# Side-chain substitutions in a minibinder against a DUF427 domain-containing protein

The target was a DUF427 domain-containing protein from Actinomycetes.

Target sequence: MTGTKPGGSAPMPTTVTATYAGTVLARAERTVFLEGNHYFPRETVDEDALEKSWLRTLCYWKGIARYYHVQAGGHRITNAAWAYPLPSPLAGRIRNMVAFDTGTGILVQEQPGRPGSP

Starting binder sequence: QQQQMQQQFQQQMEEVAEKFVAAMKKKAEAGGDPKDVTVEFEMESDNEEYLRMMTEFIRKQYENFLKNQ

A model of the two together, with the target as the first chain:
Amino acid sequence: MTGTKPGGSAPMPTTVTATYAGTVLARAERTVFLEGNHYFPRETVDEDALEKSWLRTLCYWKGIARYYHVQAGGHRITNAAWAYPLPSPLAGRIRNMVAFDTGTGILVQEQPGRPGSP
Amino acid sequence: QQQQMQQQFQQQMEEVAEKFVAAMKKKAEAGGDPKDVTVEFEMESDNEEYLRMMTEFIRKQYENFLKNQ
């Protein structure tokens, strides 16, 4: 039997999800973890949940963050997500990735492994 | 009208820089690291050139702050 298990030649994924009150905002098998925040690839984020905000924050070594209001399950959570469209060189890995403010009640959780993994 | 928008952006850039410098002074007076200052502002433009100019202007303010400590 040439039974190579599914995923036997690939790294085991760790799924990271962002949710609010049961509504999924983002789900990715890979994020960049920086300063205690998971940065989600833009394509893994529910774009309909993001409403443009004019709020910015300035950090010397990361650059300027653009903020978004988050729409989830009939709630609007003010300025609860951000991204760096033009990050400073030291933060290039987070370009156009989205992070969520967990202090607003948004949950960001890691789910390790596949079923049956030790 | 375009000249008015550029003048408004220049004024905003100076206001953000003043806020940033003040925040760095306050952080340093409290014994903190001025590198870790984060400043909030609003920018009613998605113009990437304005974003780049703001970022570069702020870097210069930080460097000047360090030289004059």

All structures and outcomes described here were predicted by computation, and none was measured.

## Around target Y60 and I64

The first design combined P34→I, in a binder loop, with Y62→R, in helix 2. P34 had made no steady contact, while Y62 had rested against target Y60. The variant was predicted to be better able to bind, and it became the current lead.

I34 and R62 both lay against target Y60, and R62 hydrogen-bonded to its backbone. Binder F20, M24 and K35 also gathered around it. Enclosing the tyrosine probably helped, though neither substitution could be credited alone.

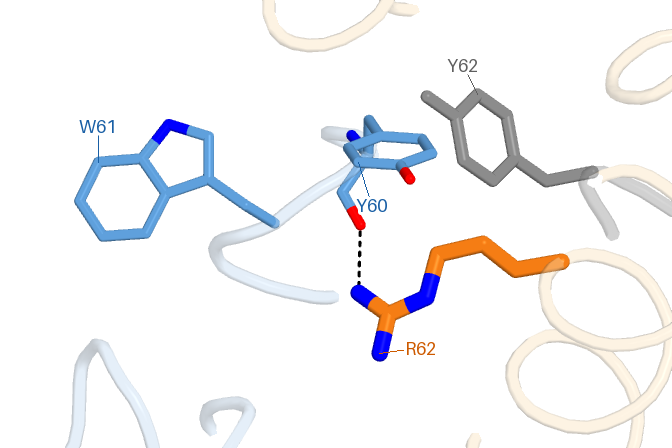
Y62→R beside target Y60 and W61, with the old side chain gray, the new one orange and target residues blue. The close-ups each come from a single predicted structure, whose polar contacts are dashed; the text counts only contacts that most of the models share.

R62→F replaced the arginine that touched target Y60 and bonded to its backbone. With the current lead as the baseline, predicted affinity stayed about level, and R62 was kept. Phenylalanine still met the tyrosine but could not form the hydrogen bond, and binder F20, M24 and I34 lost touch with that residue. These contacts were apparently dispensable here.

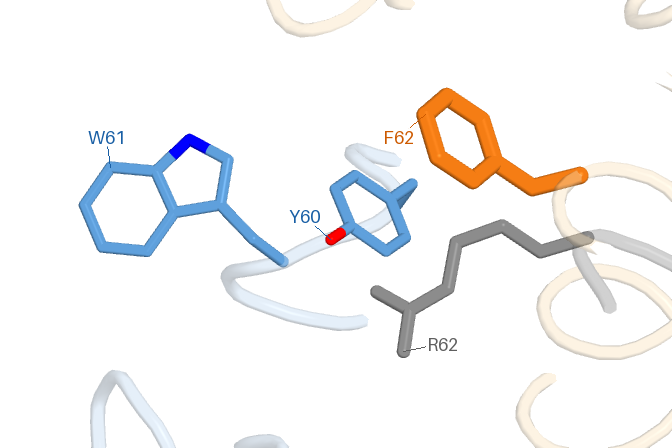
R62→F beside target Y60 and W61.

The next design paired D46→A with L51→S. Binder loop residue D46 had formed salt bridges with target K52 and R66, and L51, in helix 2, had nestled against target I64, P85 and L86. With both in place, the binder was predicted to underperform the current lead by a wide margin.

A46 only grazed target R56 and R66, and S51 only grazed target I64 and L86. Several contacts with target Y60 also disappeared, including a backbone hydrogen bond from binder V37. Lost charge pairing, lost hydrophobic packing or both could have been responsible.

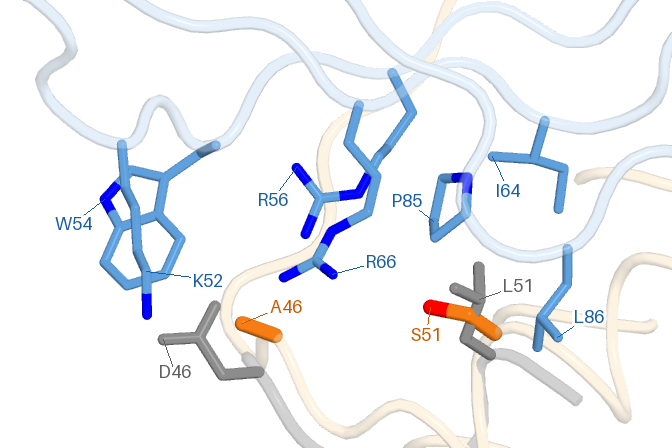
D46→A and L51→S with target K52, R56, I64, R66, P85 and L86.

K35→D and M43→L changed two binder loop positions together. K35 had touched target Y60, while M43 had lain against target R56 and hydrogen-bonded through its backbone to target W54 and R56. In the model, the target was engaged about as well as by the current lead, which stood.

Both new residues kept those contacts, as might be expected where the bonds came from the main chain. Binder R62 gained a hydrogen bond to target Y60, while F20, M24 and I34 slipped away from that tyrosine.

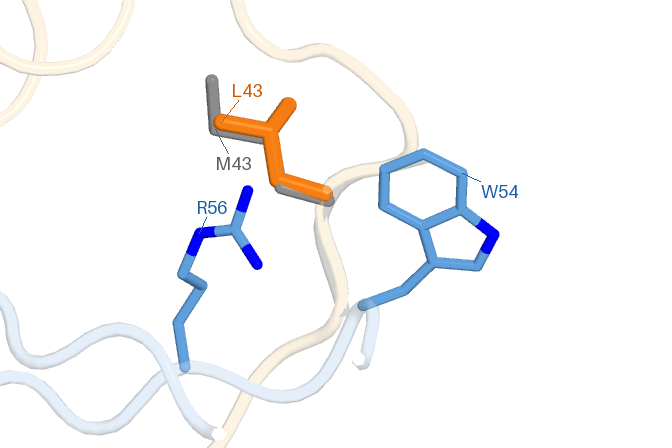
M43→L beside target W54 and R56.

R62→V removed the arginine from its hydrogen-bonded position against target Y60. The prediction was that this variant might well bind as tightly as the current lead, so it was not adopted. Valine still touched the tyrosine, although binder M24 lost its contact there and V37 its backbone bond. Position 62 appeared to accept quite different side chains.

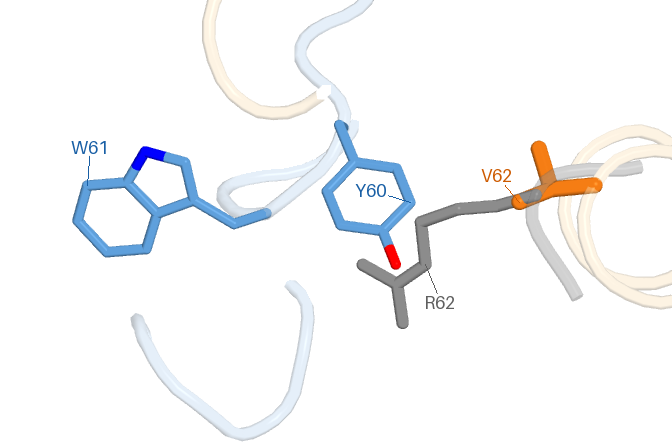
R62→V beside target Y60 and W61.

K35→D was then made alone, reversing the charge of a residue that leaned on target Y60. Relative to the current lead, it seemed to leave modelled complex formation unaffected, and K35 stayed. Aspartate kept the contact. Binder F20, M24 and I34 left the tyrosine, while T38 reached target T57 and R52 reached target L86. Charge at position 35 probably mattered little.

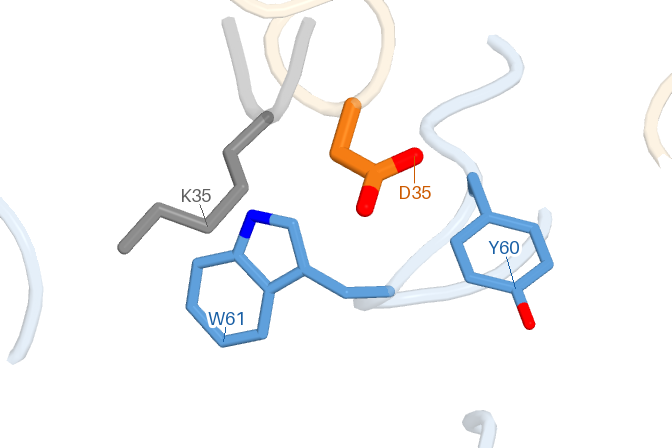
K35→D beside target Y60 and W61.

Another design combined I58→L with R62→V, both in helix 2. Binder I58 had sat against target L58, and R62 against target Y60. The pair was predicted to leave the binder less able to bind than the current lead.

Both new side chains touched the same partners, but binder V39 lost its packing against target L58, on top of the losses seen with R62→V alone. Because that single substitution had been neutral, suspicion fell on I58→L, at least in this combination. Leucine's different branching may have disturbed the fit around target L58.

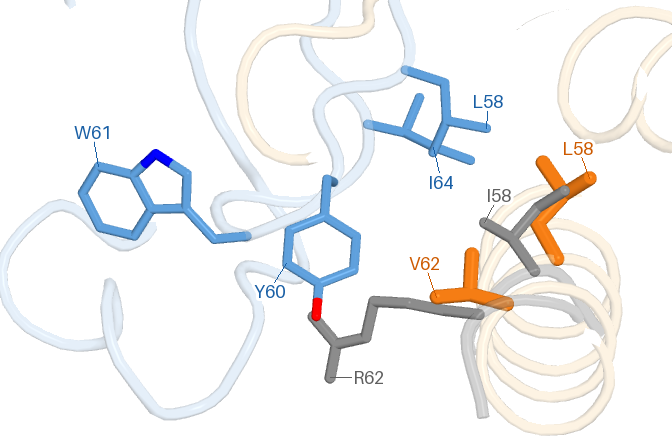
I58→L and R62→V with target L58, Y60, W61 and I64.

T55→V exchanged a hydroxyl for a methyl on a helix 2 residue that had only brushed target I64 and L86. Computed affinity remained near that of the current lead, which was retained. Valine settled against target I64, but other contacts shifted: binder F20 left target L58 and Y60, and binder D36 approached the like-charged target E35. Gains and losses may have cancelled.

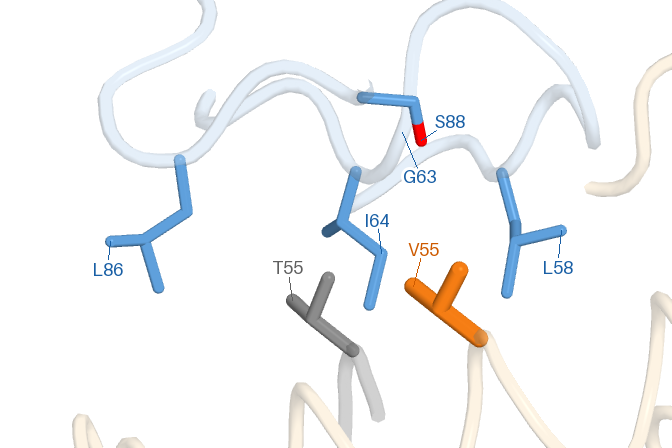
T55→V among target L58, G63, I64, L86 and S88.

## The paired strands

F41→E altered the binder strand that ran alongside the target's. F41 had shared a backbone hydrogen bond with target R56 and pressed against target R56 and I64. With glutamate in place, the binder was predicted to fall far short of the current lead.

The complex could not be modelled reliably, so there were no new contacts to read. A charged group was probably a poor replacement for a ring covering hydrophobic surface, even with an arginine nearby.

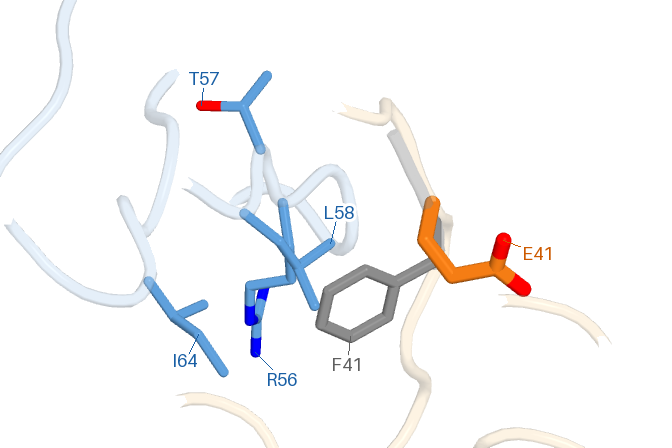
F41→E with target R56, T57, L58 and I64.

On the same strand, T38→V replaced a threonine that touched target C59. The target was predicted to be engaged better than by the current lead, and the substitution was carried forward. Valine kept that contact and added one with target T57. It shares threonine's strand-friendly branching, and its wholly nonpolar side chain probably fitted this surface better.

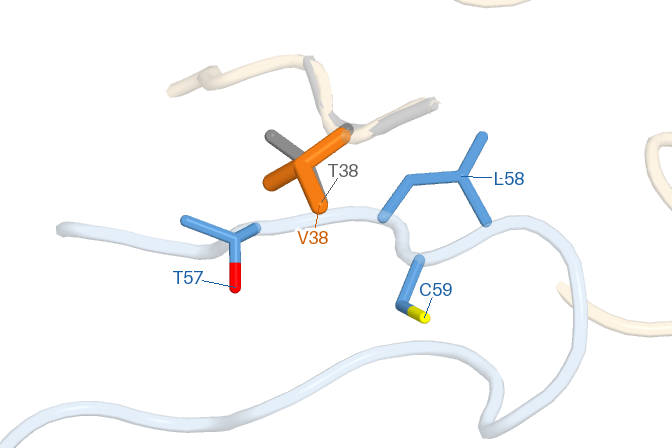
T38→V beside target T57, L58 and C59.

F41→Q put a neutral, polar side chain where the ring had covered target R56 and I64. This variant was expected to bind far less tightly than the current lead. Again, no trustworthy arrangement of the complex emerged. Charge alone was therefore unlikely to explain the glutamate result, and both outcomes suggested a need for the ring's hydrophobic bulk.

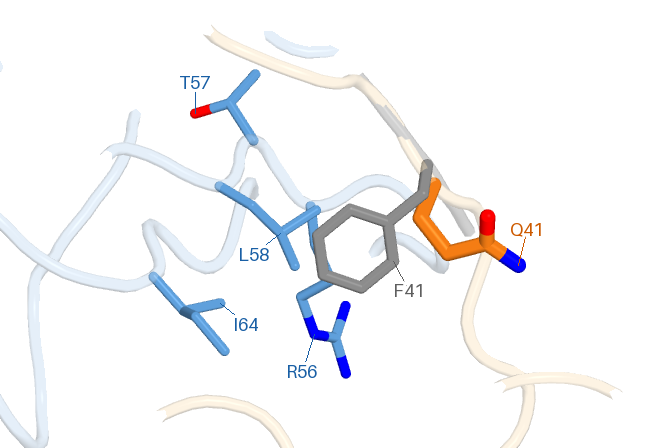
F41→Q with target R56, T57, L58 and I64.

## The helices and loops flanking the binder strand

L51→S was next combined with R62→A. L51 had fitted against target I64, P85 and L86, and R62 had touched and hydrogen-bonded to target Y60. Relative to the current lead, the pair seemed to strongly disfavor complex formation in the model.

Serine scarcely reached target I64 and L86. Alanine still touched target Y60 without the hydrogen bond, and binder M24, I34 and V37 lost their contacts there. Both designs containing L51→S fared badly, while position 62 had tolerated other changes, which made the leucine's loss the likelier cause. It was never tested alone, however.

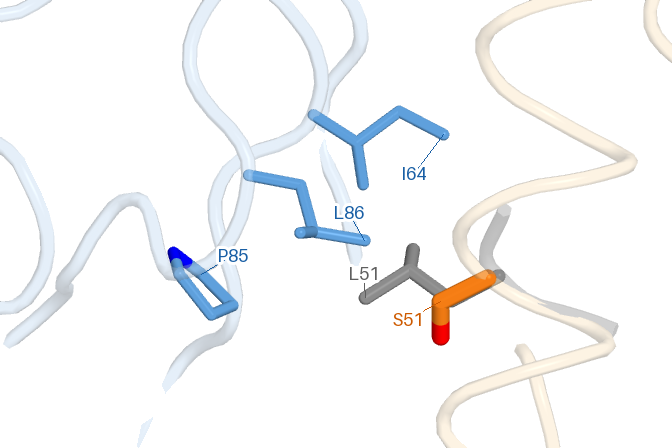
L51→S beside target I64, P85 and L86.

L66→K changed a residue near the end of helix 2 that had only skimmed target Y60. The variant was predicted to be better able to bind, and it became the current lead. Lysine made the same faint contact, so the contacts did not explain the gain. A charged side chain may simply have suited this peripheral position.

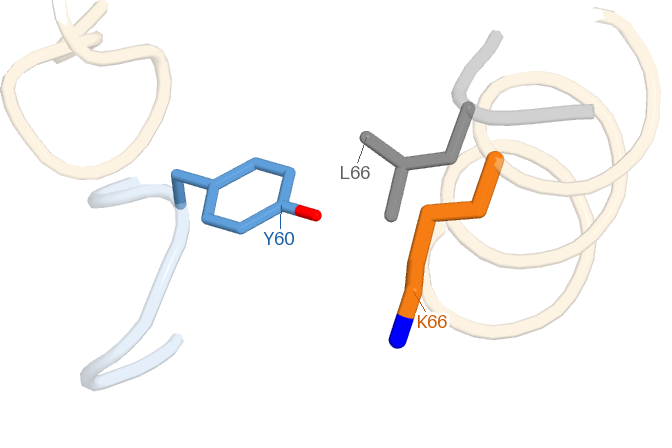
L66→K near target Y60.

M53→Q replaced a helix 2 residue with no lasting target contact. Predicted affinity stayed at about the current lead's level, and M53 was kept. Glutamine made no steady contact either, consistent with a position outside the interface.

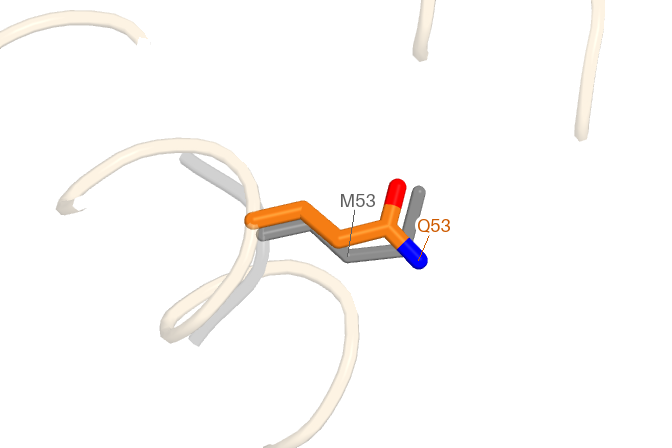
M53→Q, with no target residue close enough to be drawn.

T55→V was tried again in the updated lead, where threonine still only brushed target I64 and L86. The binder roughly matched the current lead in the prediction, and T55 remained. This time valine rested on target L86. In both backgrounds, a little extra packing here seemed to add nothing overall.

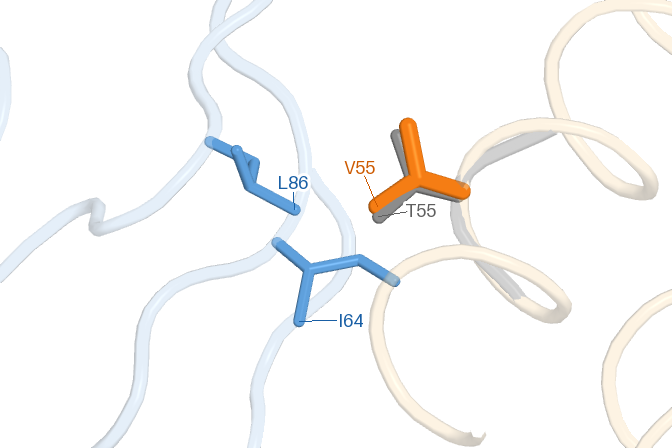
T55→V beside target I64 and L86.

S45→T added a methyl group to a binder loop residue whose backbone hydrogen-bonded to target R56. The modelled target was engaged about as well as by the current lead, so S45 stayed. Threonine kept the bond, presumably because it did not depend on the side chain.

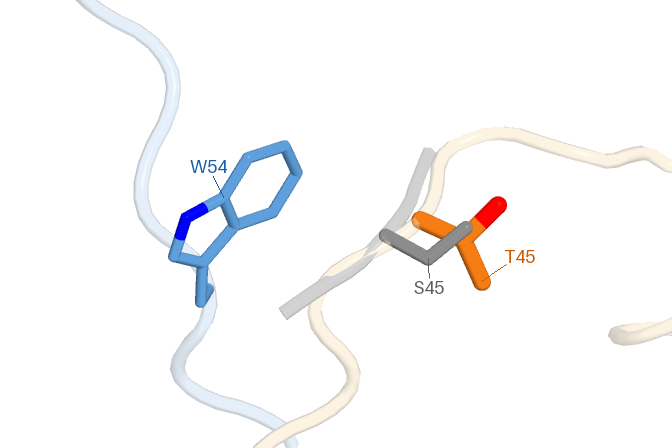
S45→T near target W54.

K66→Y replaced the lysine that lay just within reach of target Y60. The prediction was that this variant might well bind less tightly than the current lead. The new tyrosine found no steady target contact, a change too small to explain much. Still, lysine had now outdone both leucine and tyrosine, which fitted a preference for a more water-soluble residue here.

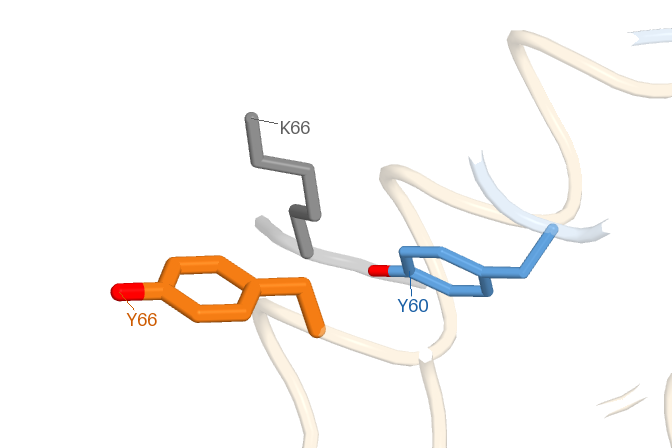
K66→Y near target Y60.

F20→Y added a hydroxyl to a helix 1 ring that lay against target L58 and Y60. Relative to the current lead, it seemed to disfavor predicted complex formation, and F20 was retained. Tyrosine touched the same residues, so the contacts gave no explanation. Partly burying a polar group may have carried a cost.

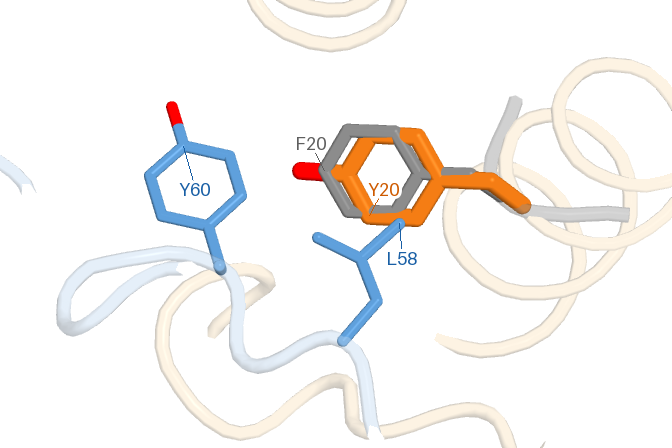
F20→Y beside target L58 and Y60.

## The whole interface

The best design carried P34→I, T38→V, Y62→R and L66→K. It was predicted to bind far better than the starting binder, and its interface was modelled with confidence.

Final binder sequence: QQQQMQQQFQQQMEEVAEKFVAAMKKKAEAGGDIKDVVVEFEMESDNEEYLRMMTEFIRKQRENFKKNQ

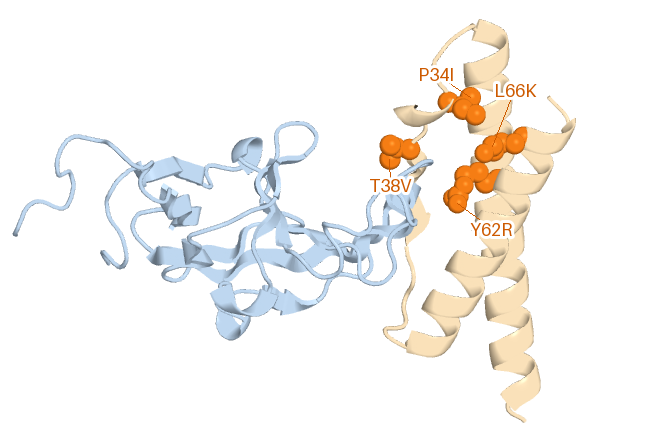
The final complex, with the target pale blue, the binder pale orange and side chains that differ from the start as orange spheres.

The predictions favored a binder that paired its backbone with the target's, through binder V37, V39, F41 and M43 opposite target Y60, L58, R56 and W54, and surrounded that pairing with hydrophobic side chains. The preferred residues were phenylalanine at 41, valine at 38, phenylalanine at 20 and probably isoleucine at 58. Leucine at 51, against target I64, P85 and L86, and aspartate at 46, near target K52, also looked worth keeping, though that evidence came from paired substitutions.

Around target Y60, the predictions favored binder I34 together with R62, with lysine at the peripheral position 66. Phenylalanine or valine served about as well at 62, and binder positions 35, 43, 45, 53 and 55 accepted the substitutions tried. The predictions argued most strongly against a polar or charged residue at 41 and against the designs with serine at 51, and also against tyrosine at 20 or 66.